Designing a minibinder for ribosome-recycling factor

A binder must make it worthwhile for a protein surface to give up its water. This site on ribosome-recycling factor, the bacterial protein that helps disassemble ribosomes after translation, mixes aromatic rings and methionines with amides, charges and backbone polar groups. Covering the oily parts is generally favorable, but burying a polar group without a partner has a cost.

Target sequence: MYQKMLDELKKKFEHIIERLSEDIATVRTGRSSSSLVDNISVTYYGSTMPLKQMAQVTTPDPSSIVIQPWDKGALNDIELAIRNSDLGLSPTNDGSFIRISLPPLTEERRNELIRNVSKKGEEGRIALRNIRGEVWDQIKKMEKKSEITQDDRYKAEEELNKIIDEYNRKIEAMIESKEKELKTI

The starting design is a helical minibinder of 67 residues: MRITLDEAREFLRKSRRLRRVFDAWVEFMRSDSDDAQDAVSRFFPLLSEEERKEFMAIIALVYELQQ

A model of the two together, with the target as the first chain:
Amino acid sequence: MYQKMLDELKKKFEHIIERLSEDIATVRTGRSSSSLVDNISVTYYGSTMPLKQMAQVTTPDPSSIVIQPWDKGALNDIELAIRNSDLGLSPTNDGSFIRISLPPLTEERRNELIRNVSKKGEEGRIALRNIRGEVWDQIKKMEKKSEITQDDRYKAEEELNKIIDEYNRKIEAMIESKEKELKTI
Amino acid sequence: MRITLDEAREFLRKSRRLRRVFDAWVEFMRSDSDDAQDAVSRFFPLLSEEERKEFMAIIALVYELQQ
Repeated sequence: MYQKMLDELKKKFEHIIERLSEDIATVRTGRSSSSLVDNISVTYYGSTMPLKQMAQVTTPDPSSIVIQPWDKGALNDIELAIRNSDLGLSPTNDGSFIRISLPPLTEERRNELIRNVSKKGEEGRIALRNIRGEVWDQIKKMEKKSEITQDDRYKAEEELNKIIDEYNRKIEAMIESKEKELKTI
Repeated sequence: MRITLDEAREFLRKSRRLRRVFDAWVEFMRSDSDDAQDAVSRFFPLLSEEERKEFMAIIALVYELQQ
């Protein structure tokens, strides 16, 4: 009975891991890449879609990203979406293109990016903890209603702890890998 | 604006200009071709304001269906 709840929890944990992986992939690594901006959500004509669906994104050199929408009417909306993103980018709009200059990483900026990655990791661990708490509360209610035994509750707690530890280690490994990448640029 | 698949088909059925832009956009998304991008950029301005709104709704629907 409680095994279904643990299976559902694992699915939710996998979604958290997937979201975290996507979030940290957008953290700048010192080279321009269209992937930094491709998935920024832009609202235009009342529709929301990723930037890559409405513009050509190019990297003419390692310090630049150039965005050319085929509809120039979208320039202001794209600029606003980039400014409102958590990426710390400062686009310039010349009426035909949006250009993003990627300044060299100072030591201070690198440390800021490392802190941002660590913050995203902590947000992931908090999400895991919240879901575990919800499932644990349901397991305790099942024991109180005699739907499971006290022995079943202890076994469920042990298995739940193993799952949370596994996923915390996954998050830690992901964050350590990204932080190492940031330190070598 | 959100639209249904049937509404998207009707918009494309009603307008040859809209179909032309959409076909070029599909080719651009498939191949990342400069020629396809140029075609979208050349033909999109020929759409009416209403057709532009319809086009943006159609490509947003395509994005949702790919999720």

All structures and binding outcomes here come from computation, not measurement. Each variant makes one edit to the current lead, the best binder so far, and is compared with it.

Problem. Binder Y63, in helix 4, rests against target P50 and Q53. Does the Y63W variant gain or lose predicted affinity?

Solution. Neither, and the starting design remains the current lead. Tryptophan touches the same two residues, suggesting that either aromatic side chain can cover this patch.

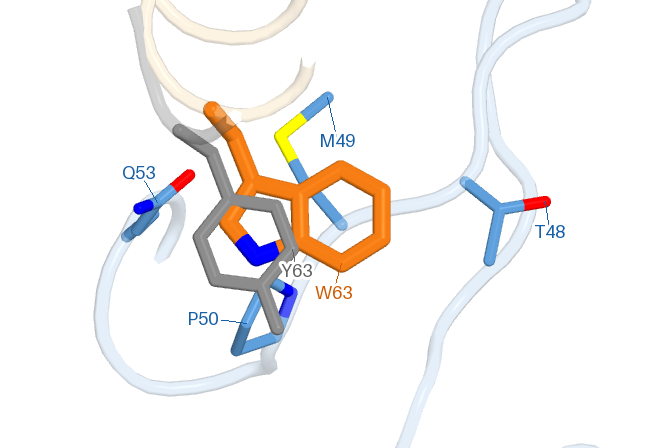
Y63W with target T48, M49, P50 and Q53, showing the old side chain in gray, the new one in orange and target residues in blue. Here and below, any dashes link polar atoms that lie close in one sampled model; a bond that most other predictions lack is treated as absent in the text.

Problem. Binder W25, in helix 2, hydrogen-bonds to the backbone of target Q53 and lies against Q53 and W70. Could W25V boost predicted binding?

Solution. No, it is expected to reduce binding, so W25 stays. No reliable bound arrangement emerges, leaving no new contacts to interpret. Valine lacks both the broad ring and its NH donor, and either loss could matter.

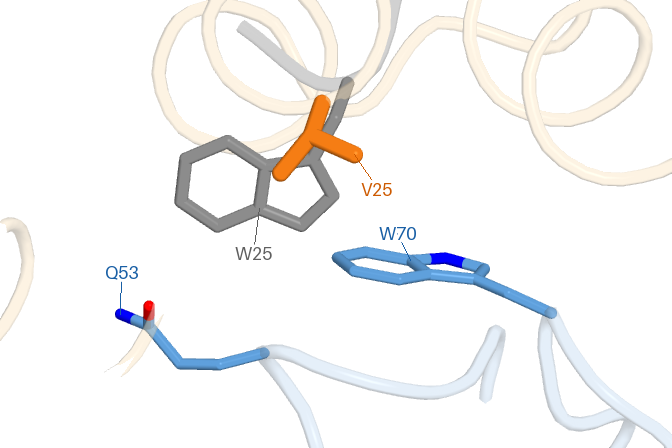
W25V beside target Q53 and W70.

Problem. Binder A57, in helix 4, only grazes target S47. Does the A57Y version have better modelled binding than the current lead?

Solution. No, modelled binding is on a par, and A57 is kept. The tyrosine reaches target Y45, binder F28 and D32 engage target K52, and binder S41 hydrogen-bonds to target Q56. Meanwhile, binder M1 loses its hydrogen bonds to target G46 and S47, and binder M56 leaves target M49. The gains and losses may cancel.

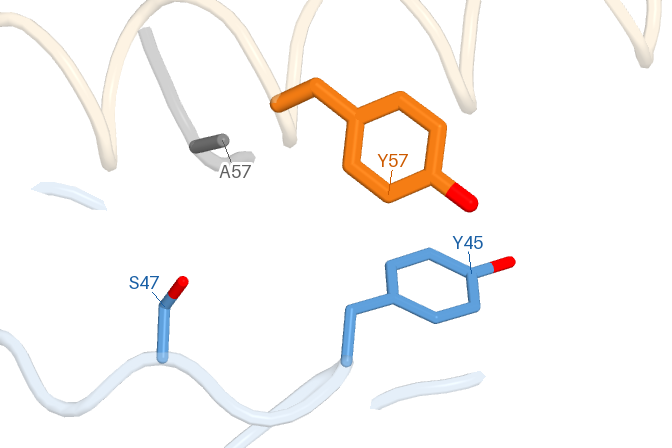
A57Y beside target Y45 and S47.

Problem. Binder R52, in helix 4, leans on target Y45. Is predicted binding enhanced by R52K?

Solution. No, the prediction is essentially unaltered, and R52 remains. Lysine keeps the positive charge but hardly reaches target Y45, while binder Q37 picks up contact with target W70. The arginine's packing seems to be dispensable or easily offset.

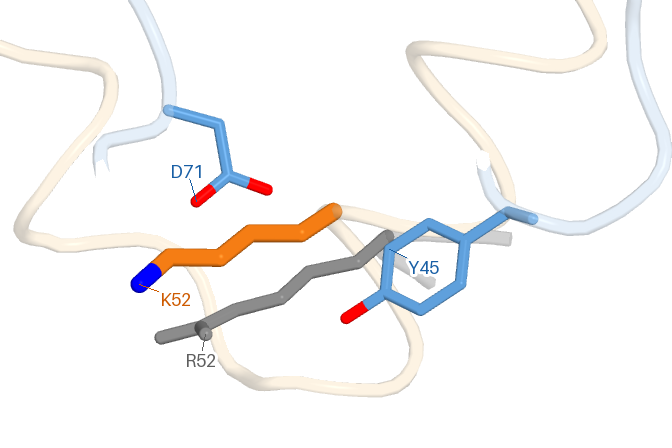
R52K with target Y45 and D71.

Problem. Binder F44, in helix 3, contacts target W70 and D71. Assume F44N is introduced. Is binding predicted to drop?

Solution. No, it is predicted to rise sharply, and this variant becomes the current lead. Asparagine still touches target W70 and adds a hydrogen bond to its backbone. The binder shifts: its M1 trades target G46 and S47 for packing and a backbone hydrogen bond with target Y45, its F28 meets target K52, and its W25 leaves target W70. Shedding the bulky ring may allow a better seating, with possible help from the new hydrogen bond.

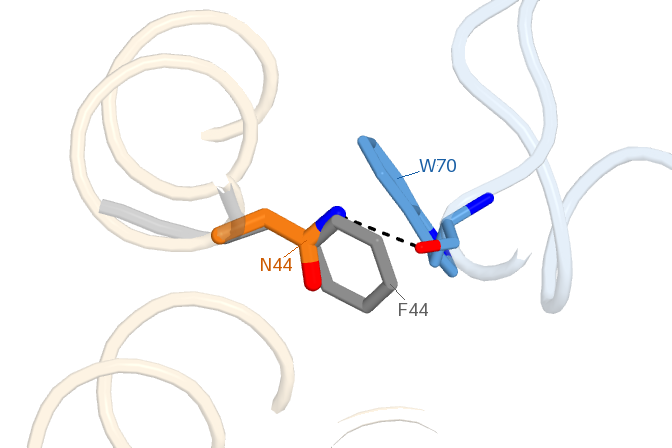
F44N beside target W70, with the two designs superimposed.

Problem. Binder V40, in helix 3, sits against target W70. Would V40L tighten or loosen the predicted grip?

Solution. The predicted grip loosens greatly, so V40 is retained. The variant cannot be placed on the target with confidence. Leucine is also hydrophobic, but it is longer and branches farther out, so it may not fit beside the tryptophan.

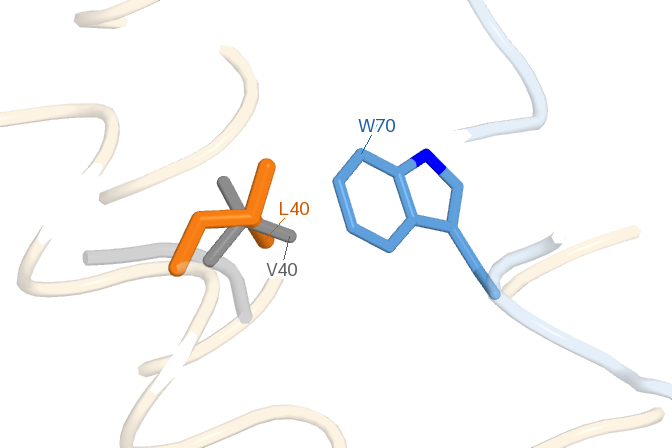
V40L beside target W70, with the two designs superimposed.

Problem. In the current lead, binder Y63 spans target T48, M49, P50 and Q53. Does Y63A gain or lose computed affinity?

Solution. It loses a great deal of computed affinity and is set aside. Alanine reaches only target M49, and binder A60 loses its own contact with that residue. Since tryptophan is tolerated in the starting design, this position probably needs a broad surface more than tyrosine specifically.

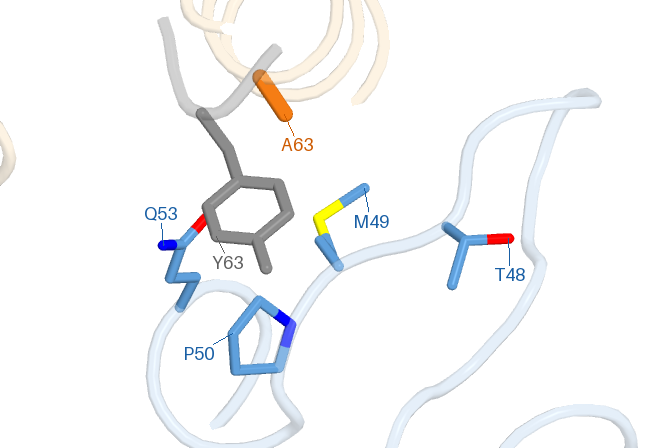
Y63A with target T48, M49, P50 and Q53.

Problem. Binder W25 now lies against target Q53 and hydrogen-bonds to its backbone. Could W25F boost predicted affinity?

Solution. No, predicted affinity falls steeply, and the current lead stands. No trustworthy complex is obtained. Phenylalanine is aromatic, but its side chain is smaller and cannot donate a hydrogen bond, which suggests that a ring alone is not enough.

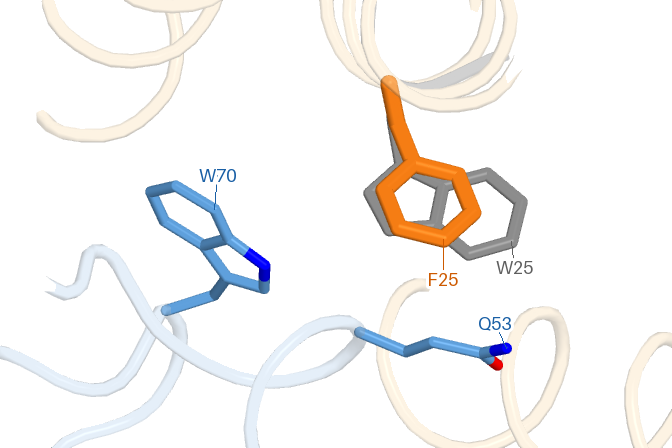
W25F with target Q53 and W70, with the two designs superimposed.

Problem. Binder N44 touches target W70 and hydrogen-bonds to its backbone. Compared with the current lead, does N44V improve modelled binding?

Solution. Yes, modelled binding improves, and V44 is carried forward in the current lead. Valine nestles against target W70 without the hydrogen bond, so that bond appears unnecessary. A compact nonpolar side chain plausibly suits the tryptophan and is cheaper to remove from water than an amide. The earlier gain from F44N may therefore owe much to size.

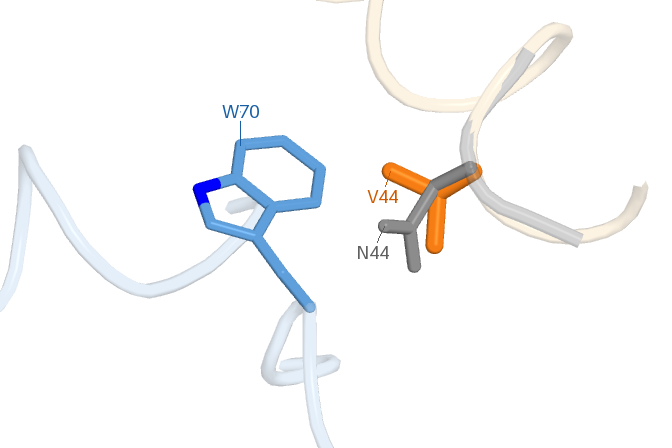
N44V beside target W70.

Problem. Binder S41, in helix 3, hydrogen-bonds to target Q56. Is computed binding enhanced by S41P?

Solution. No, computed binding is greatly diminished, and S41 stays. Proline touches target Q56 and W70 but cannot make the hydrogen bond. Binder D32 loses its salt bridge to target K52, and binder Q37 loses both its packing against target Q56 and its hydrogen bond to the target V57 backbone. Lacking a backbone NH, proline may also disturb the helix.

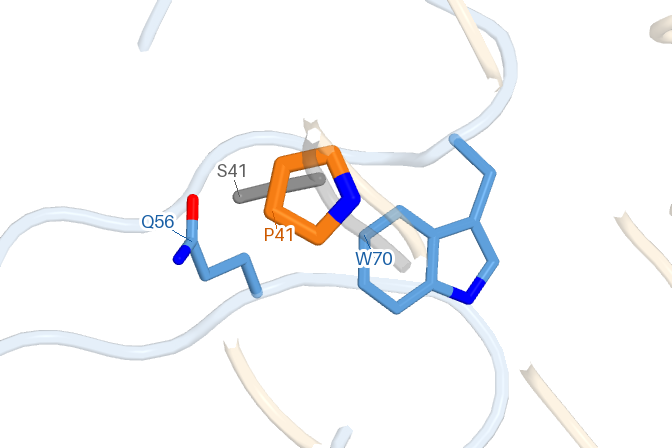
S41P with target Q56 and W70.

Problem. Binder M56, in helix 4, lies among target Y44, M54, W70 and D71. If M56F is introduced, is binding predicted to drop?

Solution. Yes, a large drop is predicted, so M56 is kept. The ring contacts target Y44, Y45, M49, M54 and D71, but not W70. The binder moves, making new contacts through its F28, Q37 and V44, but its F28 and D32 release target K52 and its Q37 loses the bond to the target V57 backbone. Flexible methionine probably fits a space that a rigid ring can occupy only by displacing the binder.

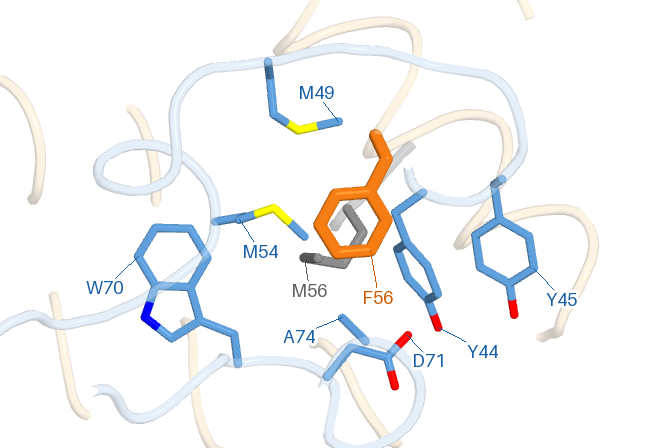
M56F among target Y44, Y45, M49, M54, W70, D71 and A74.

Problem. With V44 in place, binder W25 still contacts target Q53 and hydrogen-bonds to its backbone. Would W25V tighten or loosen the modelled grip in this setting?

Solution. It loosens the modelled grip severely and is not adopted. Again there is no dependable bound structure. All the replacements tried here remove the indole, so its shape, its hydrogen bond or both likely anchor the binder.

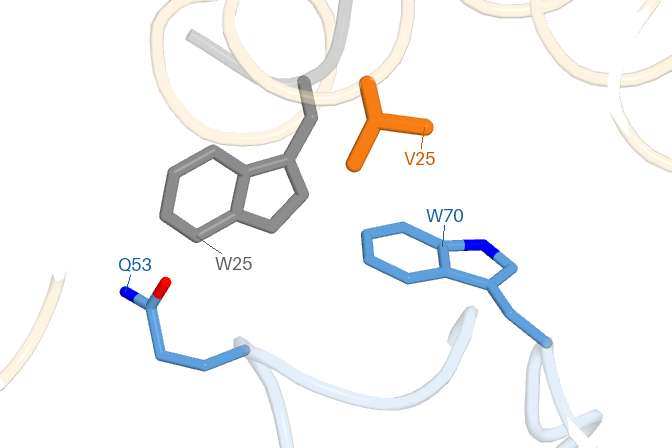
W25V with target Q53 and W70.

Problem. Binder I59, in helix 4, presses against target M49 and M54. Does the I59V variant gain or lose predicted affinity?

Solution. Predicted affinity suffers a large loss, and I59 remains. Valine touches target Q53 instead of either methionine. Although only one carbon smaller, it apparently lacks the reach to fill this hydrophobic spot.

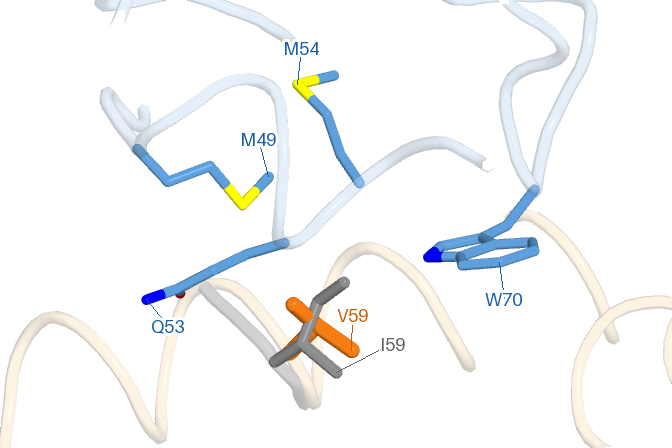
I59V with target M49, Q53, M54 and W70.

Problem. The hydroxyl of binder S41 pairs with target Q56. Could S41I boost expected binding?

Solution. No, binding is expected to weaken, and the current lead is unchanged. Isoleucine meets target Q56 and W70 without the hydrogen bond. Binder F28 and D32 lose target K52, and binder Q37 no longer rests on target Q56. Proline causes overlapping losses, so helix distortion is unlikely to be the whole explanation: a small polar side chain seems to suit this position.

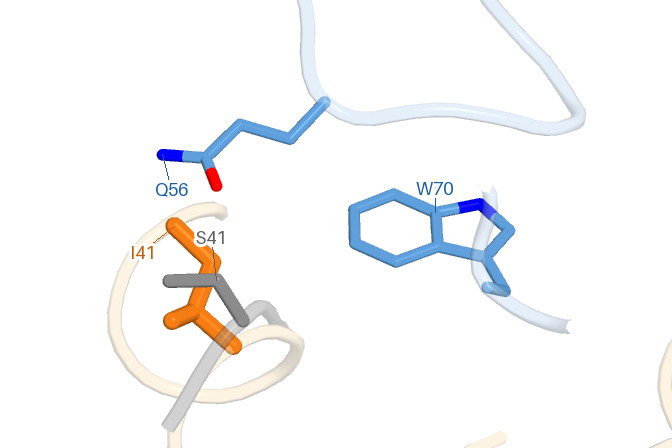
S41I beside target Q56 and W70.

Problem. Binder A60, in helix 4, touches target M49. Does the A60Q version improve on the predicted binding of the current lead?

Solution. No, predicted binding is comparable, and A60 stays. Glutamine hydrogen-bonds to the target Y44 backbone and contacts target S47 and M49. Binder R2 takes over from M1 in bonding to the target Y45 backbone. At target Q53, binder W25 gains a hydrogen bond, but both it and binder M29 lose packing. The added polar contacts may merely repay what is lost.

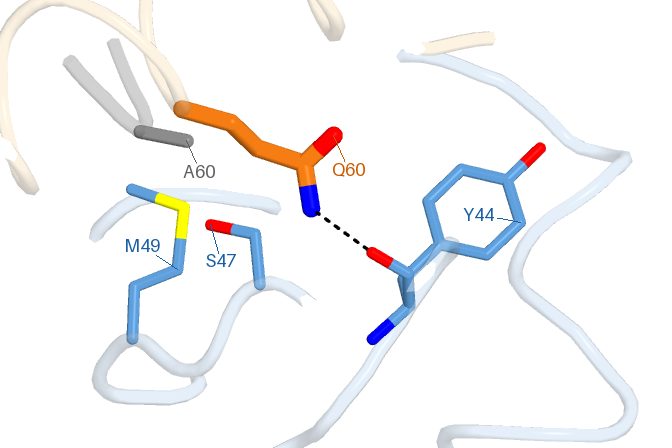
A60Q with target Y44, S47 and M49.

Problem. Binder V44 rests against target W70. Is modelled binding enhanced by V44S?

Solution. No, modelled binding is diminished, so V44 is retained. Serine only brushes target W70, and a new contact between binder K53 and target Y45 does not appear to compensate. Taken together, the variants suggest that phenylalanine is too large here, serine too small or too polar, and valine a better match than asparagine.

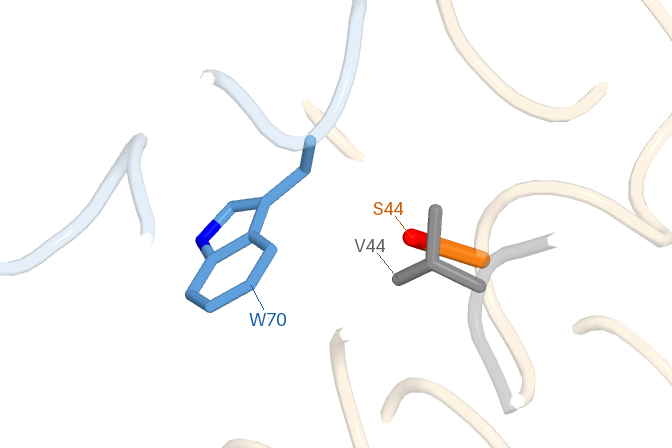
V44S beside target W70.

The best design overall differs from the start only by F44V, reached by way of asparagine. It is predicted to bind far better than the starting design, and its interface is modelled with confidence.

Final sequence: MRITLDEAREFLRKSRRLRRVFDAWVEFMRSDSDDAQDAVSRFVPLLSEEERKEFMAIIALVYELQQ

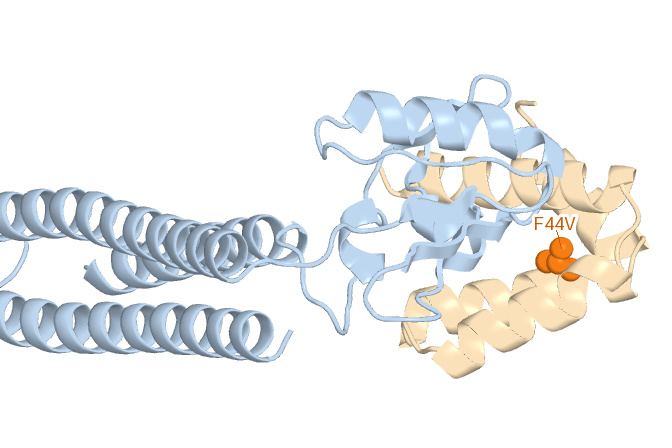
The whole final complex, with the target in pale blue, the binder in pale orange and the F44V side chain as orange spheres.

The predictions favor a binder that surrounds target W70 with closely fitted nonpolar side chains: valines at binder positions 40 and 44, a flexible methionine at 56, and F55, whose contribution is untested. Along helix 4, they favor isoleucine at 59 to reach target M49 and M54, and a large aromatic residue at 63 to cover the patch around target P50.

For the polar part of the site, they favor binder W25, bonded to the target Q53 backbone, and the small hydroxyl-bearing S41, paired with target Q56. The links from binder D32 to target K52 and from binder Q37 to the target V57 backbone may also be worth preserving, though no edit isolates them. Binder positions 52, 57 and 60 tolerate the edits tried, without predicted benefit.

The predictions argue against extra bulk at binder positions 40 and 56, a large ring or a serine at 44, proline or isoleucine at 41, and smaller side chains at 25, 59 or 63. Above all, they favor matching each side chain's size and shape to its place over simply adding contacts.